Engineering a nanobody against a Sporocytophaga lipocalin-like protein

An aspartate sits on a loop of the target, a lipocalin-like domain-containing protein from Sporocytophaga, placing a negative charge in a site rich in aromatic side chains. A script mutated a 120-residue nanobody directed at this site, and each variant was compared with the incumbent, the best design up to that point. All structures were predicted, and every binding outcome was inferred from them without measurement.

Target sequence: MKLKLTLLALSGLLVFAGCKKDKDDDATPSNPPQNTNTKELLVGKNWKLTGAKAFLGDSIDVYNNPLYATYVDCYKDDIITYSEQGTYALNDGDKTCSPALQTSGTWELSADQKTLFMDKGTESERTFNITSITSTTLIANTAFDTDFGPVQAKGTFTAQ

Starting nanobody: DVQLVESGGGLVQAGGSLGLSCAASGTISAIISTGWYRQAPGKQREMVATSMSGIINRYADSAKGRFTISRDNAKNTVYLQMNSLKPEDTAVYYCNYIVPAGPFKTIKYWGQGTQVTVSS

Structure prediction before any mutation:
């Protein structure tokens, strides 16, 4: 179920906008542990891939499953940093992938800070829909091209 | 840099068989997926067969039961065995590889194409 229908059915009319009300809405700005400033959490940290799933009908653990882990093996020790000025750097140390990785580019967030665009406007453009970001953990959904069409994926990055 | 080279094309009579191969020059750490595509004159390129991880294969309806995609990971080579060929299989056949190029980033490589001509 369901979907959007229930949400609509419950909204009364008038006072919603102004009052949100009241005590209840107002009374507990219960602080979910989430931070609403994604840029502040993202910038200046060393982010490392620590989990990866692909969705091909079922969820496939690409990070740990030996049938698929070779897809990410050469990235597992790589560090991504995001600058305040809208650039990123990928540091792969001495470990190399073939073909060689793109080690720098641009990043920006959507206005609501829920979407991370990397290399926007280029052939390398990638879009990440952020589902969670904390001081230590970034979880985002994305897609990558395959001969089966785009495959949905989830990445987990951990600040080092 | 990586270049893909198809081979095995040529002229064959209807009902015959032909094996195509697609080899990568250069080093590739991993292959996410591969595919064979074809383009007949005046037509759009269409998928013929695709493979992910060498485990999950898909075929166009026109190819099912007649064509088999396979690969040799040690040689970074992908094959298309085509049996029971028909004149409508006449086309330039292209292979591609999709390889990892960063976290959730891919690069797609295409071969130059190889002509398959099926005569009646």

Numbering runs sequentially along each chain and follows no antibody scheme. In the starting model the aspartate, target D147, formed hydrogen bonds with binder S33, Y37, N96 and the backbone of T34. The binder's CDR2 loop lay against the neighboring target F148, while CDR3 reached across to the target's strands.

1. The first round combined S to I at position 33 with F to I at position 104, and predicted binding was greatly reduced. Binder S33 had hydrogen-bonded to target D147, and binder F104 had rested on a largely hydrophobic patch including target L49, F128, A153 and F157. Isoleucine offers neither a hydroxyl nor a broad ring, so either loss could explain why the variant had no reliable placement.

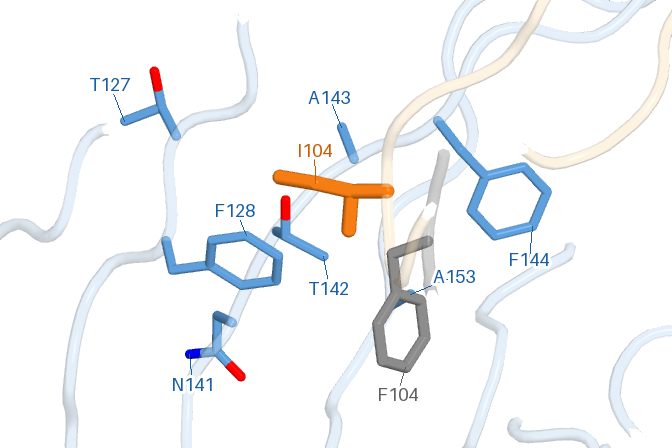
F to I at position 104, overlaid on the incumbent's pose near target F128, T142 and A153, with the old side chain gray, the new one orange and target residues blue. Here and below, any dashes link polar atoms that lie close in one sampled model; the text follows the consensus of the predictions, so the two can differ.

2. With A to S at position 30, R to K at position 58 and T to V at position 106, the modelled interaction became much weaker. Binder A30 had touched target T70 and Y71, R58 had met target F148, and T106 had met target F144. Although each mutation was conservative, the new complex was too uncertain to reveal a cause.

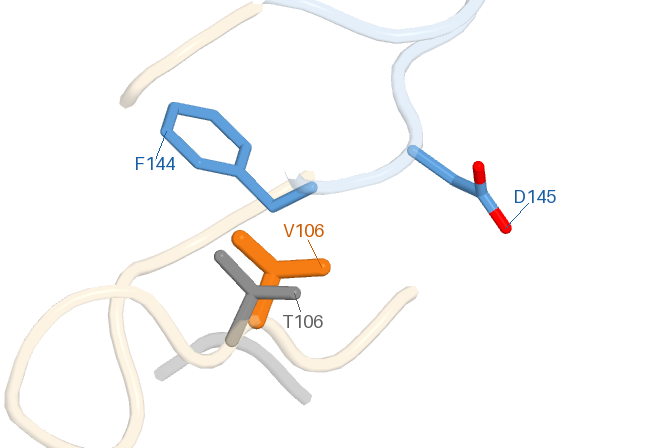
T to V at position 106, beside target F144 and D145.

3. Mutating S to Q at position 33, S to T at position 51 and P to G at position 100 gave far lower predicted affinity. Binder Q33 still bonded to the backbone of target D147 but no longer to its side chain, and binder T34 lost its bond too. T51 made no consistent contact, while G100 gave up most of the proline's packing against target Y71 and Y75. A disturbed polar network and a looser CDR3 were both plausible causes.

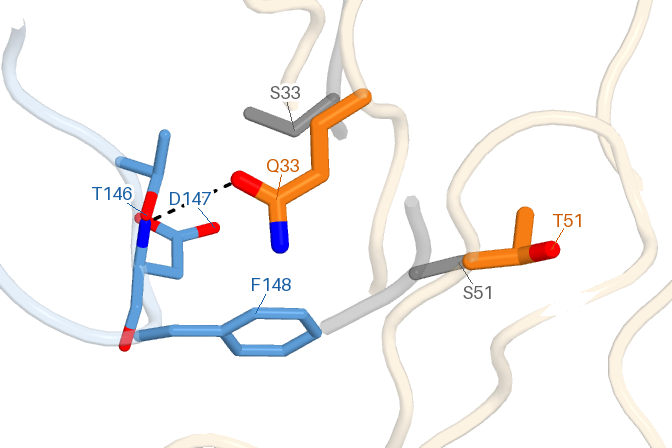
S to Q at position 33 and S to T at position 51, with target T146, D147 and F148.

4. The pair T to V at position 34 and T to V at position 106 was predicted to weaken binding severely. Binder T34 had bonded to target D147 through its backbone, and T106 had leaned on target F144. Valine could in principle do both, so these contacts did not explain the result, and the variant gave no dependable pose to inspect.

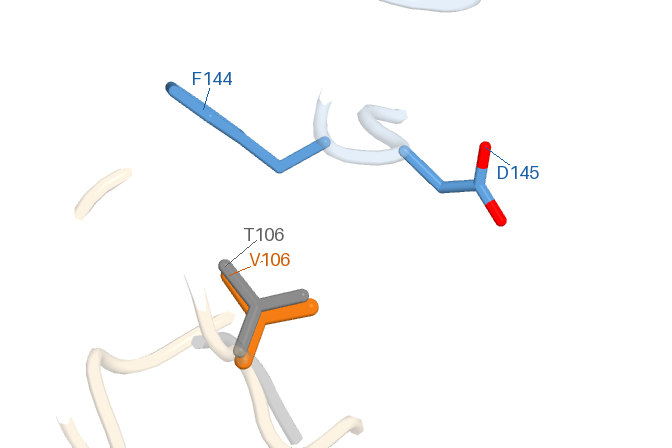
T to V at position 106, shown with target F144 and D145.

5. After M to L at position 52, predicted binding was essentially unchanged. Leucine kept the methionine's contacts with target L56 and F148 but not T146, and binder P100 and A101 lost contacts with target Y75. Either hydrophobic side chain seemed adequate here, and the starting design remained the incumbent.

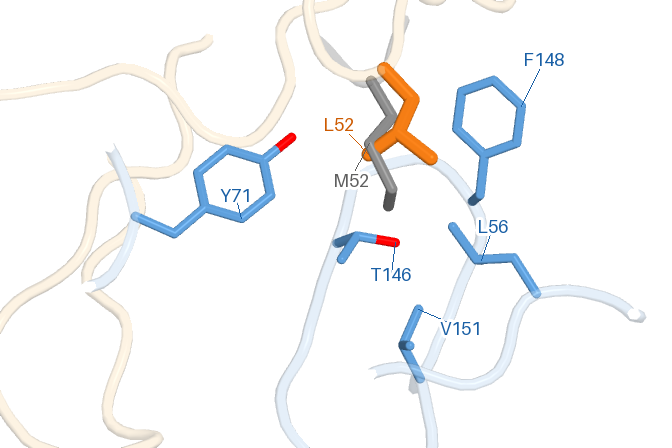
M to L at position 52, among target L56, T146 and F148.

6. A variant carrying S to R at position 33, K to W at position 105 and T to Y at position 106 was much less likely to bind, by the model. The original residues had engaged target D147, the Q102, S124 and R126 group, and F144, respectively. No trustworthy complex emerged. Arginine can pair with aspartate, but the added bulk at any of these positions may have outweighed that attraction.

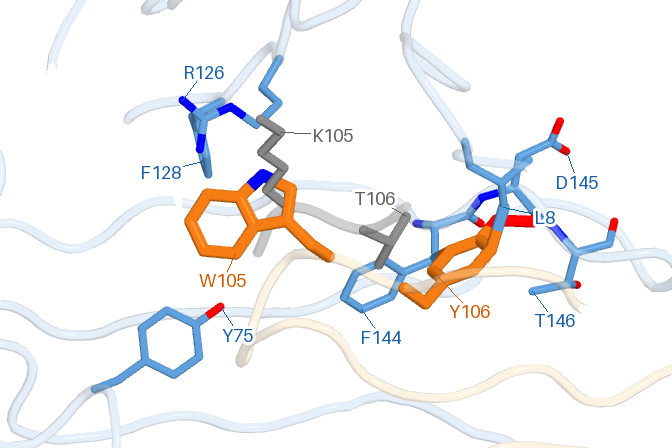
K to W at position 105 and T to Y at position 106, with target R126, F128 and F144.

7. The single mutation G to N at position 35 sharply reduced predicted binding. Binder G35 had only grazed target D147, yet the variant could not be placed with confidence. There was probably little room for a side chain here, either beside the aspartate or within the nanobody's own fold.

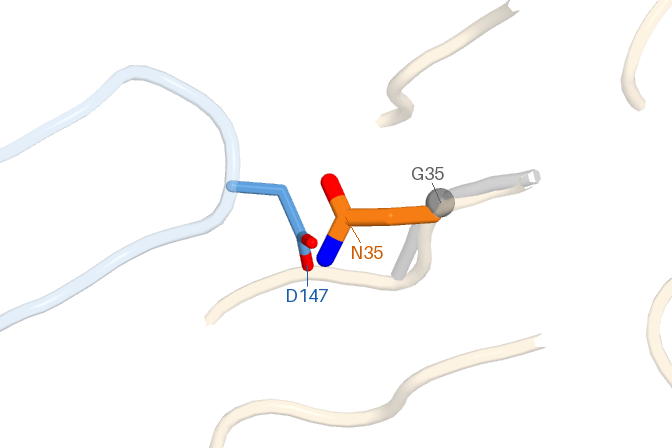
G to N at position 35, overlaid on the incumbent's pose near target D147.

8. Predicted affinity was far lower with I to R at position 98 and T to I at position 106. Binder I98 had lain along target D145, T146 and D147, whereas arginine merely brushed D147. I106 still met target F144, but the nanobody shifted and its S33 lost hold of D147. A positive charge near the aspartates apparently could not make up for the poorer fit.

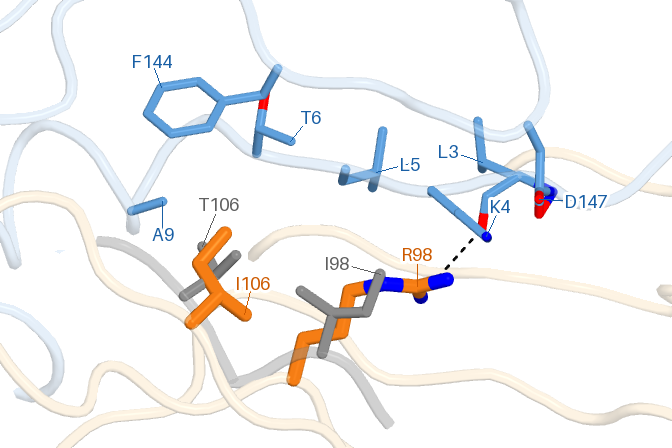
I to R at position 98 and T to I at position 106, with target F144, D147 and N-terminal residues including L3 and K4.

9. Together, I to V at position 32, S to T at position 33 and I to P at position 56 improved predicted binding, and this variant became the incumbent. Binder V32 left target F144 but gained a backbone hydrogen bond to target Y71. T33 preserved the bonds to target D147 and also touched T146 and F148. P56 largely withdrew from target F148 as binder I55 came into contact with it. The round could not assign the gain to any one mutation.

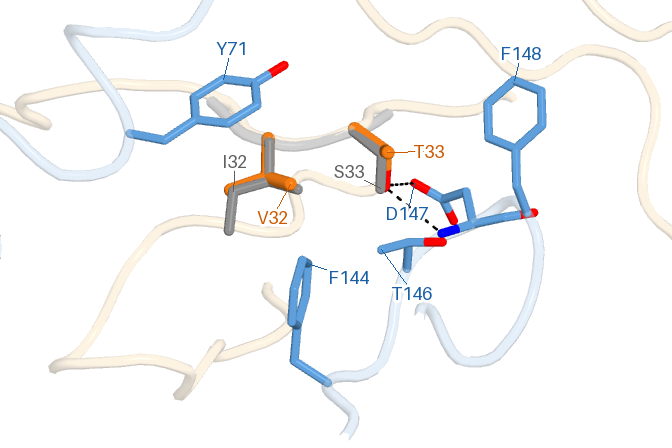
S to T at position 33 and I to V at position 32, with target Y71, F144, D147 and F148.

10. The modelled interaction got weaker with S to G at position 29. Glycine kept the main-chain hydrogen bond with target S98 but lacked the hydroxyl that had also bonded to that residue's backbone. This loss, perhaps with added flexibility, was the likely cost.

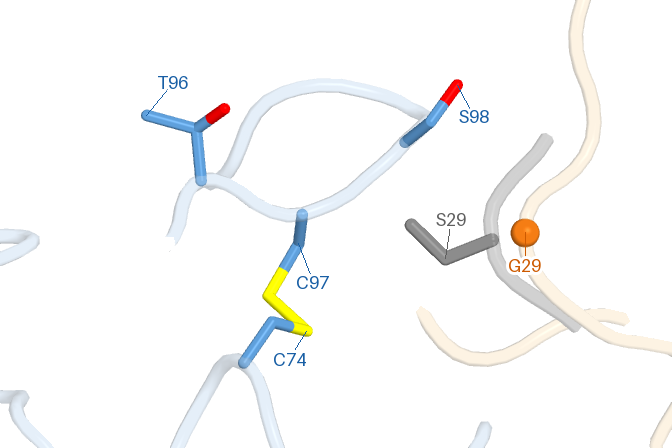
S to G at position 29, near target C97 and S98.

11. The reversion T to S at position 33 was predicted to strengthen binding and was carried forward. Serine kept the bonds to target D147 while shedding threonine's contacts with T146 and F148, and binder M52 regained target T146. The smaller hydroxyl residue seemed to fit better, which suggested that the gain in round 9 had come from V32, P56 or both.

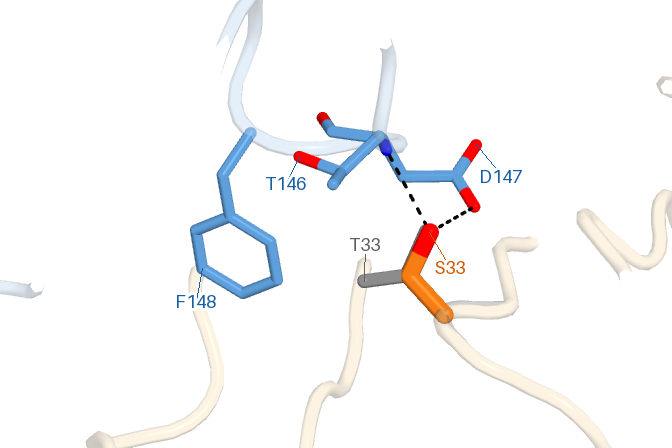
T to S at position 33, beside target T146, D147 and F148.

12. With T to S at position 34 and K to L at position 105, predicted affinity was higher, and both mutations joined the incumbent. Binder S34 retained the backbone bond to target D147, and L105 lay against target S124 and R126 as lysine had. Some hydrogen bonds elsewhere were lost, while binder A101 gained one with the backbone of target Q102. Removing a positive charge beside R126 may have helped, but neither mutation was tested alone.

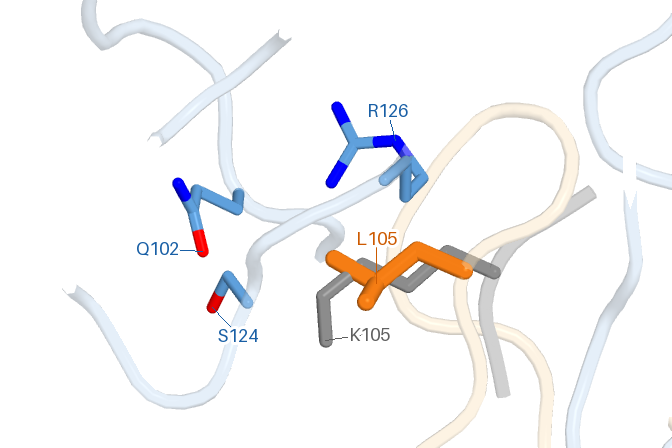
K to L at position 105, with target Q102, S124 and R126.

13. Introducing G to Y at position 35 and N to R at position 96 made the modelled interaction far weaker. Binder N96 had hydrogen-bonded to target D147, with G35 close by, and the variant had no credible pose. As in round 7, crowding was a reasonable inference.

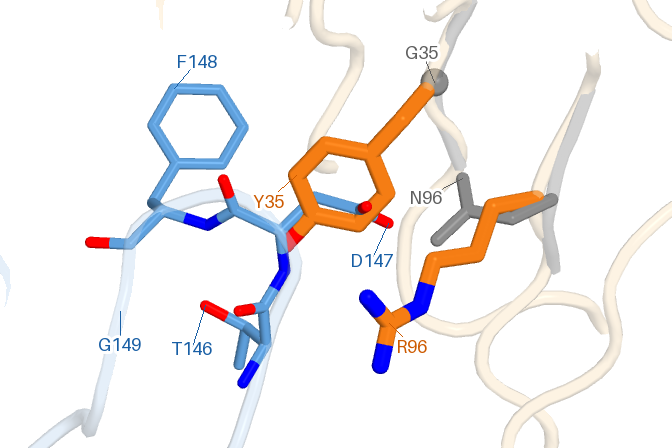
G to Y at position 35 and N to R at position 96, overlaid on the incumbent's pose near target D147 and F148.

14. Predicted binding fell steeply after S to P at position 53 and T to V at position 106. Binder P53 contacted target L67 and Y68 in place of the serine's backbone bond to Y71. V106 still touched target F144 but could not form the hydrogen bond that the incumbent's T106 made to the backbone of target D145. Every variant lacking T106 had fared badly, which cast suspicion on its loss, although other mutations had always accompanied it.

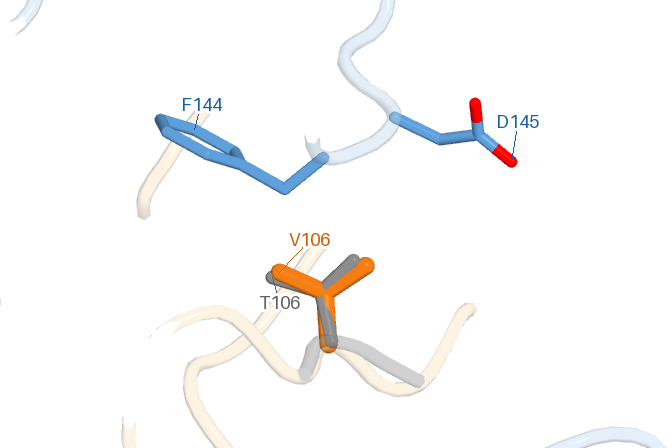
T to V at position 106, next to target F144 and D145.

15. The mutations P to L at position 100 and L to T at position 105 left the nanobody much less likely to bind, by the model. Binder L100 met target Y71 instead of C74 and Y75, and T105 scarcely reached target R126. The nanobody moved, losing CDR3 backbone bonds to target Q102 and Y75. As in round 3, removing the rigid proline may have unsettled the loop, though its effect was not isolated.

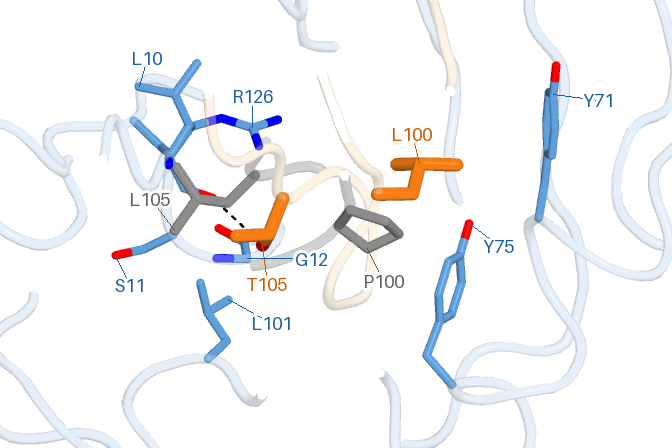
P to L at position 100 and L to T at position 105, with target Y71, Y75 and R126.

16. On its own, G to F at position 102 lowered predicted affinity. Glycine had made only glancing contact, whereas the ring pressed against target I80, Y88, L90, M118 and R126. However, binder P103 lost target I80, and binder A101 lost its bond to target Q102. The new packing apparently did not repay what it displaced.

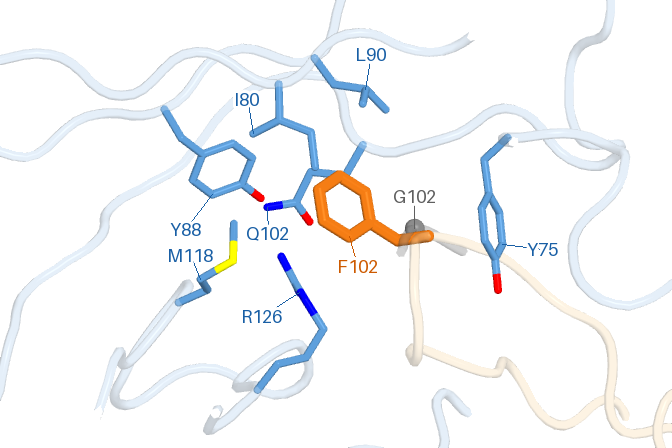
G to F at position 102, among target I80, Y88, L90, M118 and R126.

17. Combining S to N at position 29 with L to Y at position 105 was predicted to weaken binding. Binder N29 reproduced the serine's contacts with target C97 and S98, while Y105 kept target S124 and R126 and added a bond to the E123 backbone. These local contacts did not explain the decline. Elsewhere, among other changes, binder M52 parted from target Y71 and binder A101 from target Q102.

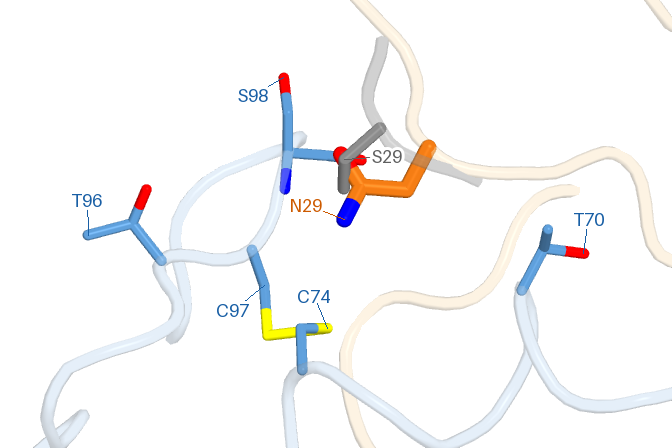
S to N at position 29, near target T96, C97 and S98.

18. After S to Y at position 33, predicted binding was drastically reduced. The serine had fitted closely against target D147, and with tyrosine the model found no convincing complex. Tyrosine also carries a hydroxyl, but on a ring that was probably too large for this space.

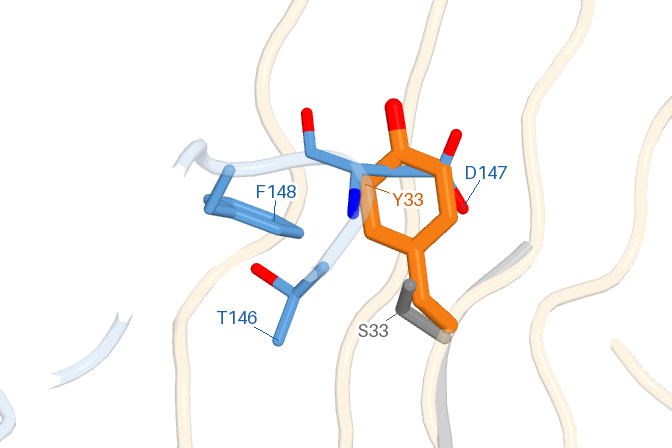
S to Y at position 33, overlaid on the incumbent's pose near target T146, D147 and F148.

The best design was the incumbent from round 12, carrying I to V at position 32, T to S at position 34, I to P at position 56 and K to L at position 105. Its interface was modelled with confidence, and its predicted binding was far stronger than that of the starting nanobody.

Final nanobody: DVQLVESGGGLVQAGGSLGLSCAASGTISAIVSSGWYRQAPGKQREMVATSMSGIPNRYADSAKGRFTISRDNAKNTVYLQMNSLKPEDTAVYYCNYIVPAGPFLTIKYWGQGTQVTVSS

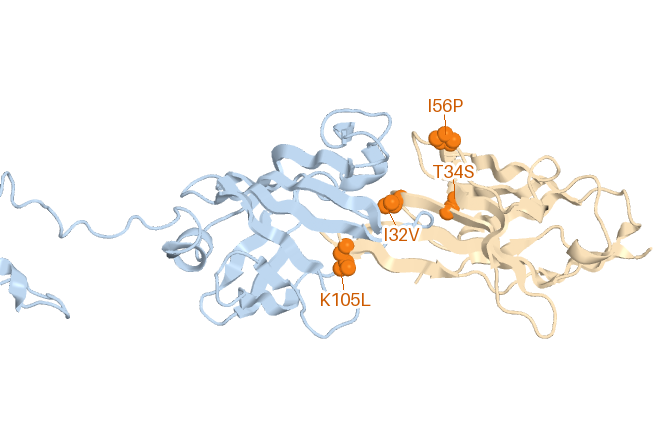
The whole final complex, with the target pale blue, the binder pale orange and the side chains that differ from the start as orange spheres.

Against this target, the predictions favored a compact set of neutral hydrogen-bond donors around target D147: binder S33, Y37, N96 and the backbone of residue 34, with glycine at 35 and I98 alongside. Serine suited position 33 best and threonine was tolerated, but every variant with a larger residue there, or an arginine at 96 or 98, did much worse.

Hydrophobic contacts made up much of the remaining interface, with binder F104 on the target's strands, methionine or leucine at 52 against target F148, and P100 and P103 against target Y75. The favored designs also kept small hydroxyl residues at 29 and 106, which in the final model bonded to the target backbone at S98 and D145. Binder V32 with P56, and S34 with L105, were supported only as pairs. The predictions argued against adding bulk around the aspartate, and against replacing binder G102 with a large ring, even one that made new contacts.